# A minibinder interface on shikimate kinase

Target, shikimate kinase from Sphaerobacteraceae: MRIAVVGVCASGKTTIVRALRQAGYDAYVVAQEHSIIPDLWRRSRPDHVVVLEADLETIRQRRGPAWPEWLYRTQCDRLADARANATVTIDTGALTVDETVRAILAAIESRE

Starting binder, a 79-residue helical miniprotein: GKVFNEKMMEAFMASMDEAFEKAMDEAVKSGNKEEFRRRMYKIFRKHFRKFAKEYGLDEEEAEEDFEAFFENYAAAMMN

Structure prediction before any mutation:
Amino acid sequence: MRIAVVGVCASGKTTIVRALRQAGYDAYVVAQEHSIIPDLWRRSRPDHVVVLEADLETIRQRRGPAWPEWLYRTQCDRLADARANATVTIDTGALTVDETVRAILAAIESRE
Amino acid sequence: GKVFNEKMMEAFMASMDEAFEKAMDEAVKSGNKEEFRRRMYKIFRKHFRKFAKEYGLDEEEAEEDFEAFFENYAAAMMN
Repeated sequence: MRIAVVGVCASGKTTIVRALRQAGYDAYVVAQEHSIIPDLWRRSRPDHVVVLEADLETIRQRRGPAWPEWLYRTQCDRLADARANATVTIDTGALTVDETVRAILAAIESRE
Repeated sequence: GKVFNEKMMEAFMASMDEAFEKAMDEAVKSGNKEEFRRRMYKIFRKHFRKFAKEYGLDEEEAEEDFEAFFENYAAAMMN
């Protein structure tokens, strides 16, 4: 079972993938937020795609106040197809890493 | 002819996964769109040269296709 994790820069993709791998899952990042190809995430044929979100205020707290709004909005737009097909979409600004992992796994189990 | 076609574009973008995070971190330090574009170009071109060698593309023939690809990418990102 392969889990593609996508989201805007600083949404927590690397941290969540690491946690999912430690729990024994085949999870990986796809750079969908950087792609002009709307469905890049599909190319690796994942069983599930998980979208991590965070608002601009959270991104700026993580990466600095100068993080451009235009870049944030562009990245959000590039995630539209993944979001429409997501097993789950999670606001990582609202949850801990453990809460996020548990929500992902619960959503995957409900689809199995 | 078209050396850097749609299929090669998909492969190139997929190969950029890790490079994108570095590119964004470096480009955002610029403080403006023009410098951001220039820093993005340097990273895309460096990765493209590696990609072209790995995939056996003629770098000179593919260079025009890459330049057109990057112009479109940058316009879509910054407009």

The site on the target combined a stretch from Ala31 to Arg43, including His34 and the Ser35–Ile36–Ile37 loop, with a second region containing Arg63, Trp67, Trp70 and Arg78. The binder's helix 1 lay against Ile37 and Arg43, helix 2 ran past His34 toward Trp67, helix 3 met Trp70, and helix 4 reached Ile36 and Arg78.

All structures and binding effects were computed, not measured. Each variant was built on, and compared with, the best design up to that point, called the reference. Replacements always refer to the binder.

## The Ile36 loop and the Trp67 patch

The predicted outcome for M13E, with the starting design as the reference, was a loss. The binder's Met13, in helix 1, had rested against the target's Ser35, Ile37 and Leu40, and the variant could not be placed reliably. Putting a charge on this largely nonpolar surface may have been too costly in this background.

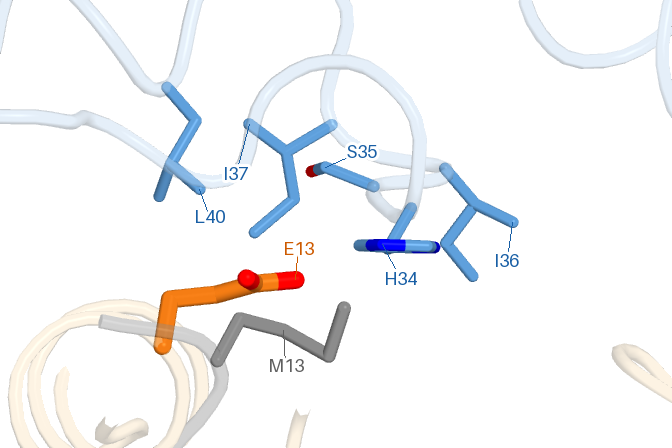
M13E overlaid on the reference pose near target Ser35, Ile37 and Leu40, with the old side chain gray, the new one orange and target residues blue. Only one of the repeated predictions is pictured each time, with dashes for its possible hydrogen bonds; a bond that most other predictions lack is treated as absent in the text.

Once the binder acquired A76I, the complex was predicted to be far more stable. Ala76 in helix 4 had only grazed the target's Ile36 and Arg78, whereas isoleucine packed against Ile36. The binder's Met77 also shifted from target Trp70 toward His34 and Ile36. The larger hydrophobic side chain probably filled space that alanine left open. This variant became the reference.

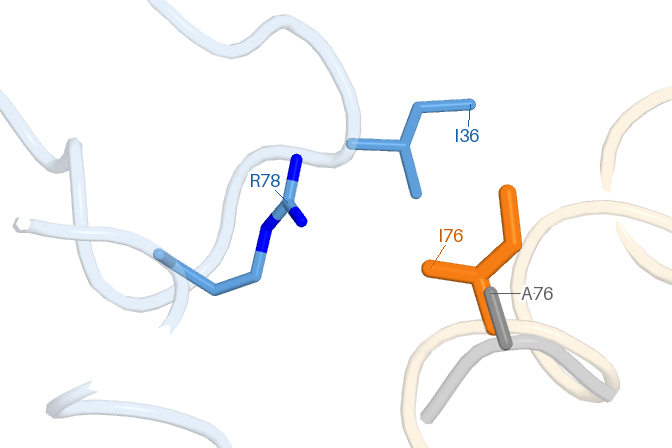
A76I beside target Ile36 and Arg78.

As for S15D/V28A/F69Y, this binder was predicted to hold the target more tightly, and all three replacements were kept. Ala28 in helix 2 touched the target's Trp67 and Pro68, as valine had, while binder positions 15 and 69 made no lasting contact before or after. A smaller residue may have let helix 2 settle better, but no replacement could be credited separately.

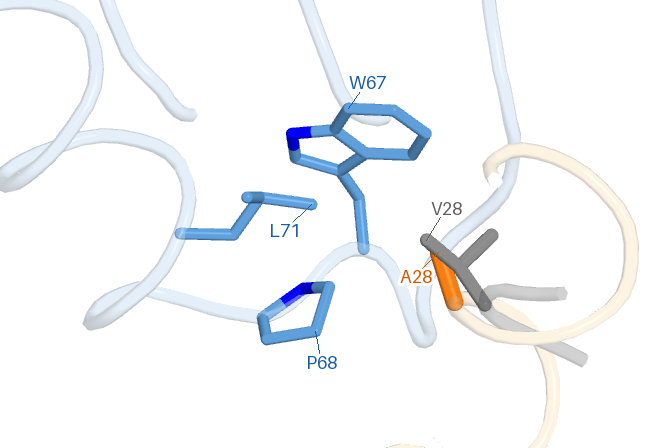
V28A beside target Trp67, Pro68 and Leu71.

## Helices 1 and 2 around Arg43 and His34

Given E10D/I76L, the model expected greatly diminished binding. The binder's Glu10 had lain along target Ile37, Leu40 and Arg43, forming a salt bridge with the arginine, and Ile76 had met target Ile36 and Arg78. No dependable pose remained. Both replacements were conservative, but aspartate has a shorter reach and leucine branches differently, and either might have spoiled the fit.

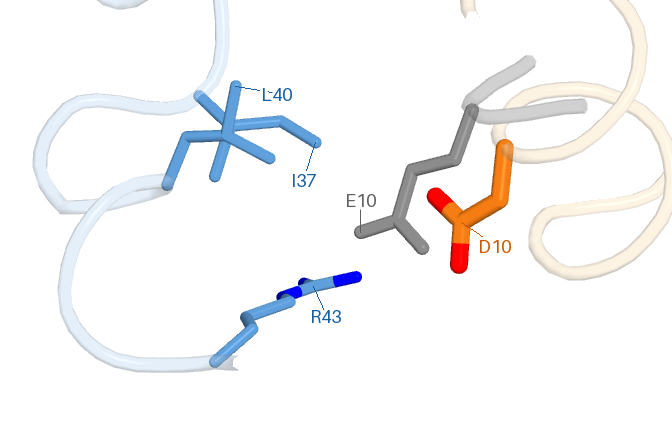
E10D overlaid on the reference pose near target Ile37, Leu40 and Arg43.

The computed outcome for E21L/F36L was a large loss, with no trustworthy placement. The binder's Glu21 had hydrogen-bonded to target His34, though it sat near the like-charged Glu33. Phe36 in binder helix 3 had packed against target Trp70 and Leu71. Losing that aromatic ring was a plausible cause, although the two effects were not separated.

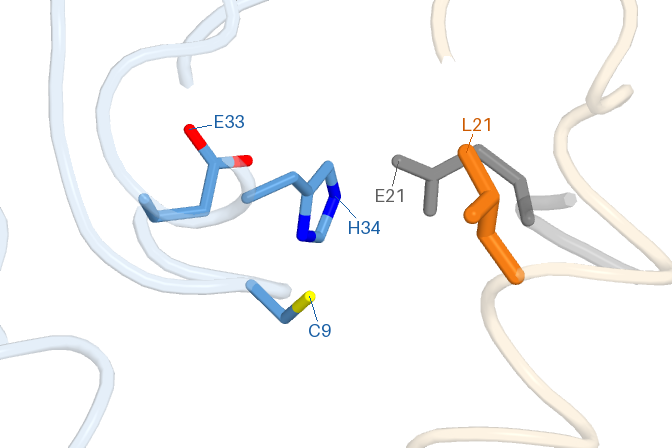
E21L overlaid on the reference pose near target Cys9, Glu33 and His34.

With A11K/A28V, the complex was expected to be much less stable, and its arrangement was uncertain. The binder's Ala11 had made no regular contact, while Ala28 had touched target Trp67 and Pro68. Valine had been accommodated at position 28 in earlier designs, so its return could not simply be blamed.

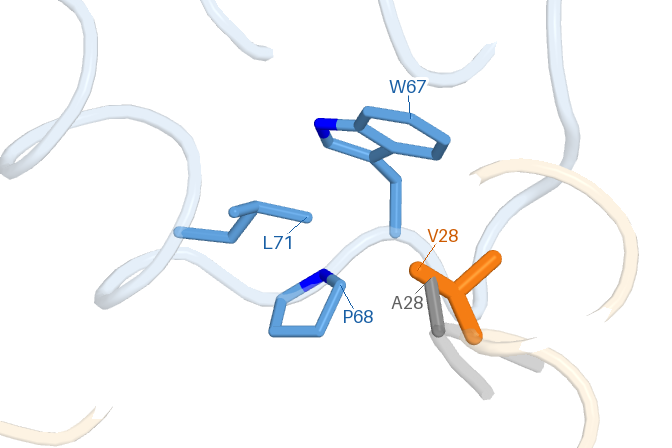
A28V beside target Trp67, Pro68 and Leu71.

The M13E/F20M/M24T binder was predicted to bind about as well as the reference, which stayed in place. Its Glu13 hydrogen-bonded to target Ser35 and packed against Ile37, where methionine had by now only brushed His34. Binder Met20 kept phenylalanine's contact with target His34. Thr24 also touched that histidine but lost methionine's reach to target Cys9, Trp67 and Leu71. Gains and losses may have cancelled.

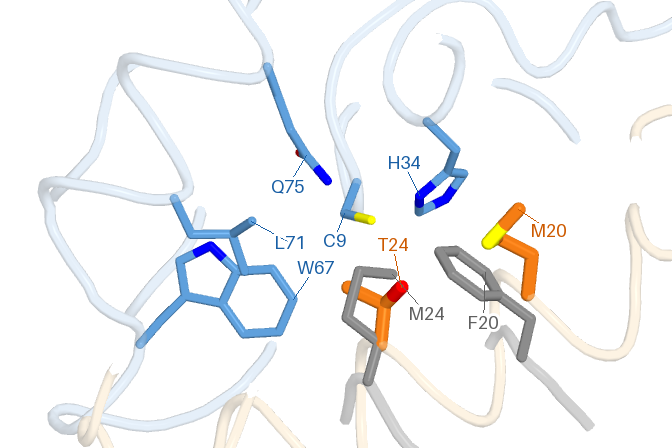
M24T and F20M near target Cys9, His34, Trp67 and Leu71.

Given M13E/E64K, the model expected improved binding, and the pair entered the reference. In place of methionine's glancing contact with target His34, Glu13 hydrogen-bonded to target Ser35 and the Ile36 backbone, and lay against Ile37 and Leu40. Binder position 64 stayed off the interface, though its charge reversal may have contributed. Since M13E alone had fared worse in the starting design, its value apparently depended on the surrounding sequence.

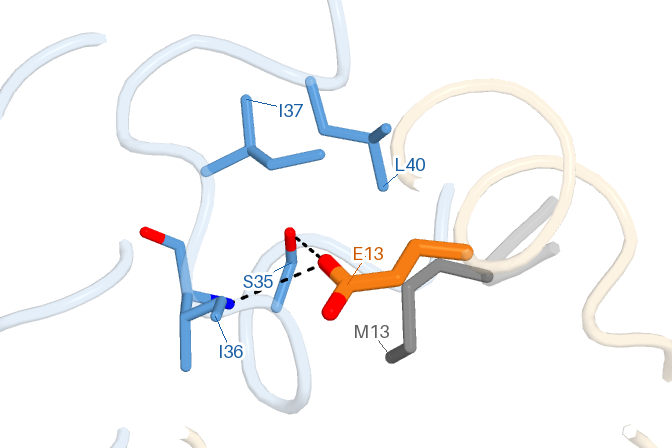
M13E beside target Ser35, Ile36, Ile37 and Leu40, with the old binder overlaid on the new pose.

The predicted outcome for A14M/E21K was a gain, and both replacements were carried forward. The binder's Ala14 had hardly reached target Leu40 and Arg43, whereas methionine packed against both and against Val30. Binder Lys21 lay against target His34 and removed the acid that had sat near target Glu33. Filling a hydrophobic gap and relieving charge repulsion could each have helped.

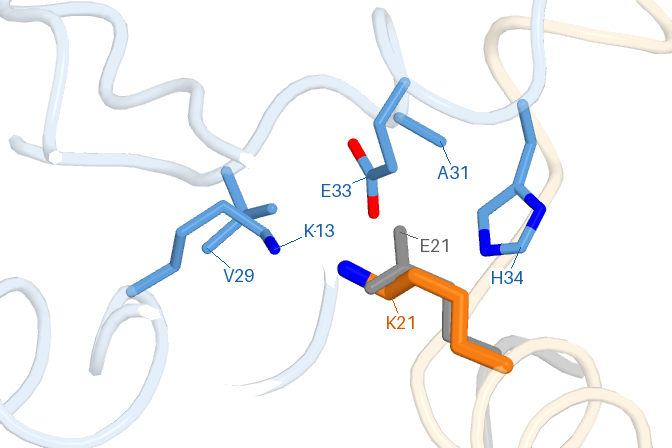
E21K near target Lys13, Ala31, Glu33 and His34.

## The Trp70 face and its approaches from helices 1 and 2

Once the binder carried K33W/M77I, the complex was predicted to be far less stable, and no credible pose emerged. Its Lys33 had leaned on target Trp70. Its Met77 had fitted among target His34, Ile36, Thr74 and Arg78, with a backbone hydrogen bond to Thr74. Bulky tryptophan and branched isoleucine may have been poor substitutes for these long, flexible side chains.

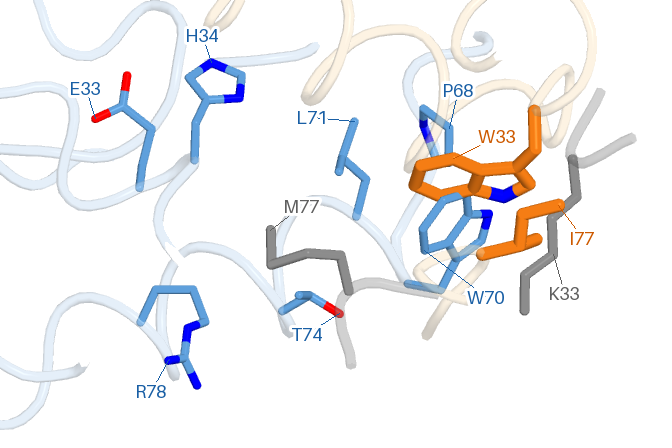
M77I and K33W overlaid on the reference pose near target His34, Trp70, Thr74 and Arg78.

As for A11K alone, the binder was predicted to hold the target much more loosely. Neither alanine nor lysine made a steady contact from this helix 1 position, so direct contacts did not explain the result. Elsewhere, hydrogen bonds from binder Glu18 to target Thr14 and from binder Met77 to target Thr74 disappeared. In hindsight, A11K might also have accounted for the loss with A11K/A28V.

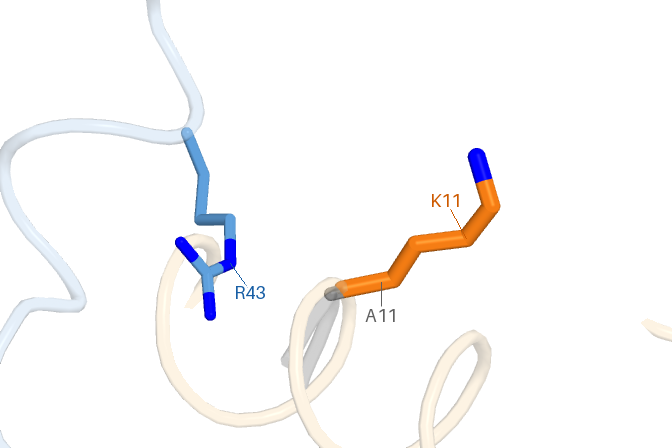
A11K near target Arg43.

Given E10W/K29M, the model expected sharply diminished binding. The binder's Trp10 touched target Ile37 and Arg43, as glutamate had, but offered no negative charge near the arginine. Binder Met29 kept lysine's contact with target Trp67 while exchanging Arg63 for Gly64 and Ala66. Both new residues reached the target, so contact alone was evidently no guarantee of a favorable prediction.

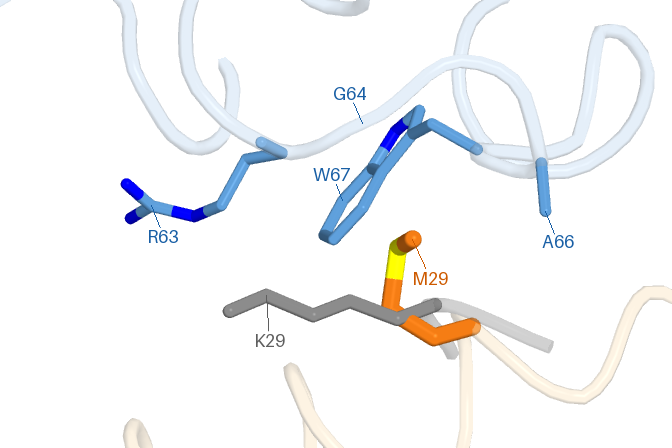
K29M beside target Arg63, Gly64, Ala66 and Trp67.

The computed outcome for D25W was a large loss. Asp25 in binder helix 2 had packed against target Arg63 and Trp67 and formed a salt bridge with Arg63. Tryptophan touched both and reached target Cys9, but could not supply the charge pair. This single replacement suggested that a small acid suited the position better than a broad aromatic surface.

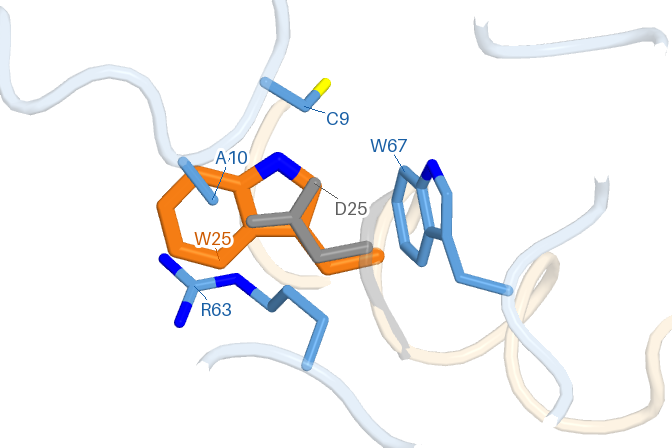
D25W beside target Cys9, Arg63 and Trp67.

## The surface from Val30 to Arg43

With M14Q/K29Y, the complex was expected to be much less stable. The binder's Gln14 gave up methionine's packing against target Val30, Leu40 and Arg43, and Tyr29 gave up lysine's against target Arg63 and Trp67. Neither found a lasting partner. Glutamine is about as long as methionine, but its polar amide was probably ill suited to the valine and leucine.

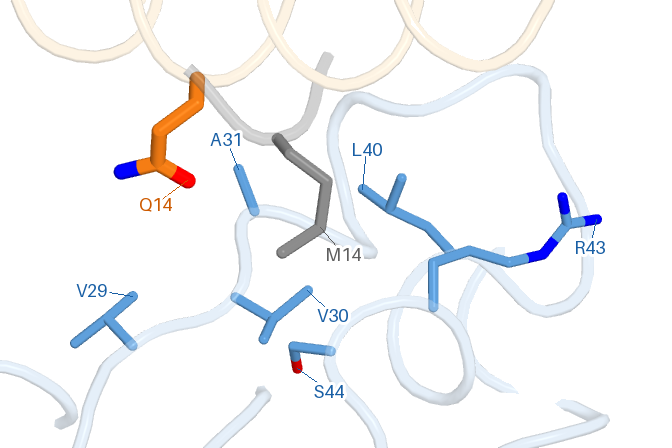
M14Q near target Val30, Leu40 and Arg43.

The M9F/E10R binder was predicted to bind far more weakly. Its Phe9 only skimmed target Ile37, on which methionine had packed. Its Arg10 lost glutamate's contact with that isoleucine and scarcely met target Arg43. The hydrogen bond from binder Glu13 to the target's Ile36 backbone also vanished. Repulsion between the arginines may have loosened helix 1, although M9F could have shared responsibility.

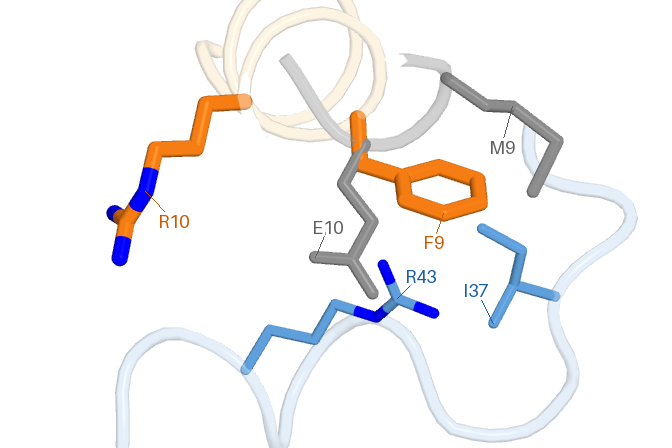
E10R and M9F near target Ile37 and Arg43, with the old binder overlaid on the new pose.

Given K21A/G31R, the model expected diminished binding. The binder's Ala21 no longer reached target His34, and Arg31, in a binder loop, lost glycine's faint contact with target Ala66 and Pro68. Binder Lys29 also left target Arg63 and Trp67. Shortening residue 21 or restricting the loop's flexibility could each have been responsible.

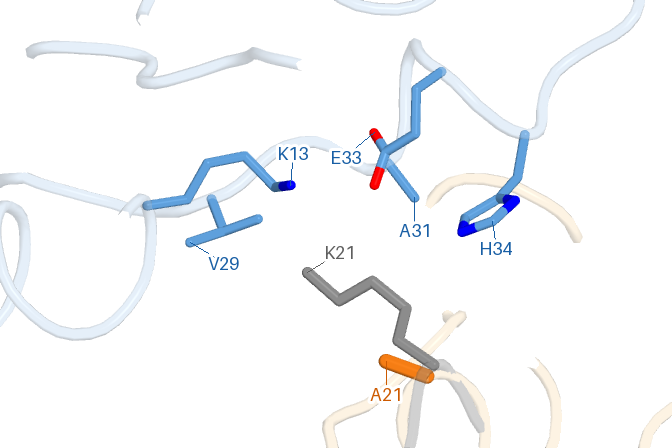
K21A near target Ala31, Glu33 and His34.

The predicted outcome for E10H/M24L/A28N was a large loss, without a reliable pose. In the reference, binder Glu10 had touched target Ile37 and Arg43, Met24 had touched target His34, and Ala28 had touched target Trp67. The cause could not be isolated, but every variant that replaced Glu10 had fared much worse, always alongside other changes.

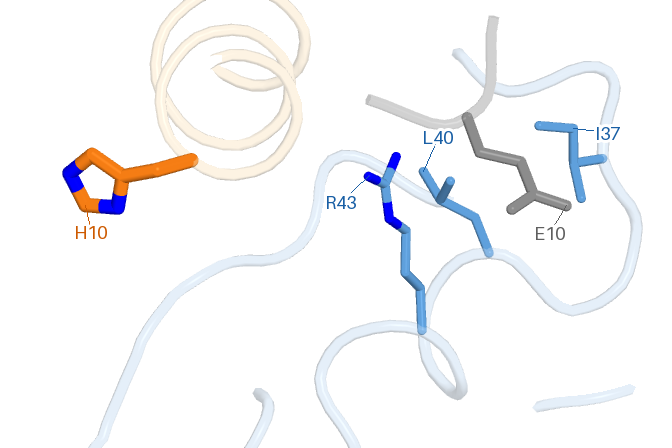
E10H overlaid on the reference pose near target Ile37, Leu40 and Arg43.

Once the binder acquired K21L/K29E, the complex was predicted to be about as stable as before, and the reference was retained. Binder Leu21 kept the contact with target His34 and added Ala31, while Glu29 packed against target Arg63 and Trp67 just as lysine had. Packing therefore seemed to matter more than positive charge at these positions. The result also cast suspicion on F36L in the earlier E21L/F36L variant, albeit in another background.

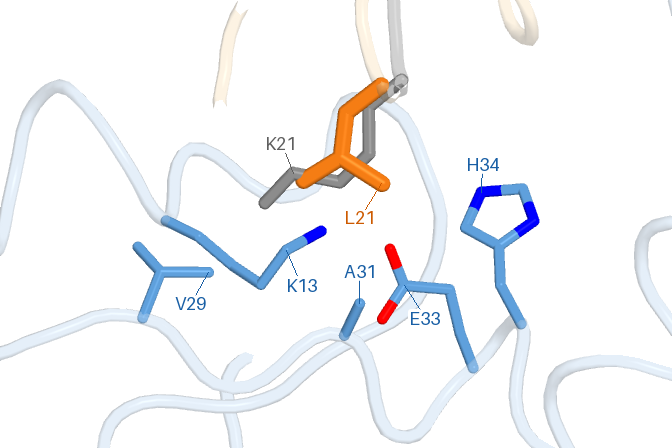
K21L near target Ala31, Glu33 and His34.

## The interface as a whole

The best design combined M13E, A14M, S15D, E21K, V28A, E64K, F69Y and A76I. It was predicted to bind far better than the starting design, with a confidently modelled interface.

Its sequence: GKVFNEKMMEAFEMDMDEAFKKAMDEAAKSGNKEEFRRRMYKIFRKHFRKFAKEYGLDEEEAEKDFEAYFENYAAIMMN

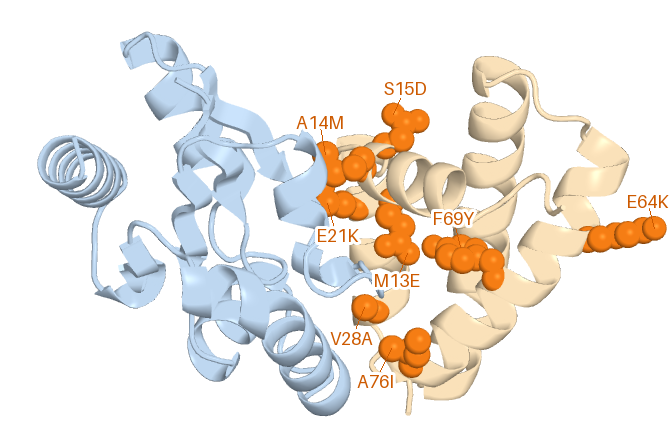
The final complex, with the target pale blue, the binder pale orange and side chains that differ from the start shown as orange spheres.

The predictions favored hydrophobic cover for the target's Ile36 and His34. The clearest single gain came from binder Ile76, beside Met77 and Tyr73, the latter hydrogen-bonding to the target's His34 backbone. In binder helix 1, they favored Met14 against target Val30 and Leu40, Glu10 near target Arg43 and, in a suitable background, Glu13 hydrogen-bonding to the target's Ser35 loop.

In binder helix 2, the predictions favored Asp25 opposite target Arg63, a small residue at 28 against target Trp67, and lysine or leucine at 21, able to reach target His34 without repelling Glu33. The target's Trp70 remained covered by binder Lys33, Phe36 and Met78. Much of this evidence came from combined replacements and was correspondingly tentative.

The binder changes most clearly disfavored were tryptophan at 25 and lysine at 11, each tested alone. The predictions also argued against replacing Glu10, making position 14 polar, or giving up Phe36 or Met77. Overall, they favored nonpolar side chains that filled gaps, with the acids facing the target's Arg43 and Arg63 left in place.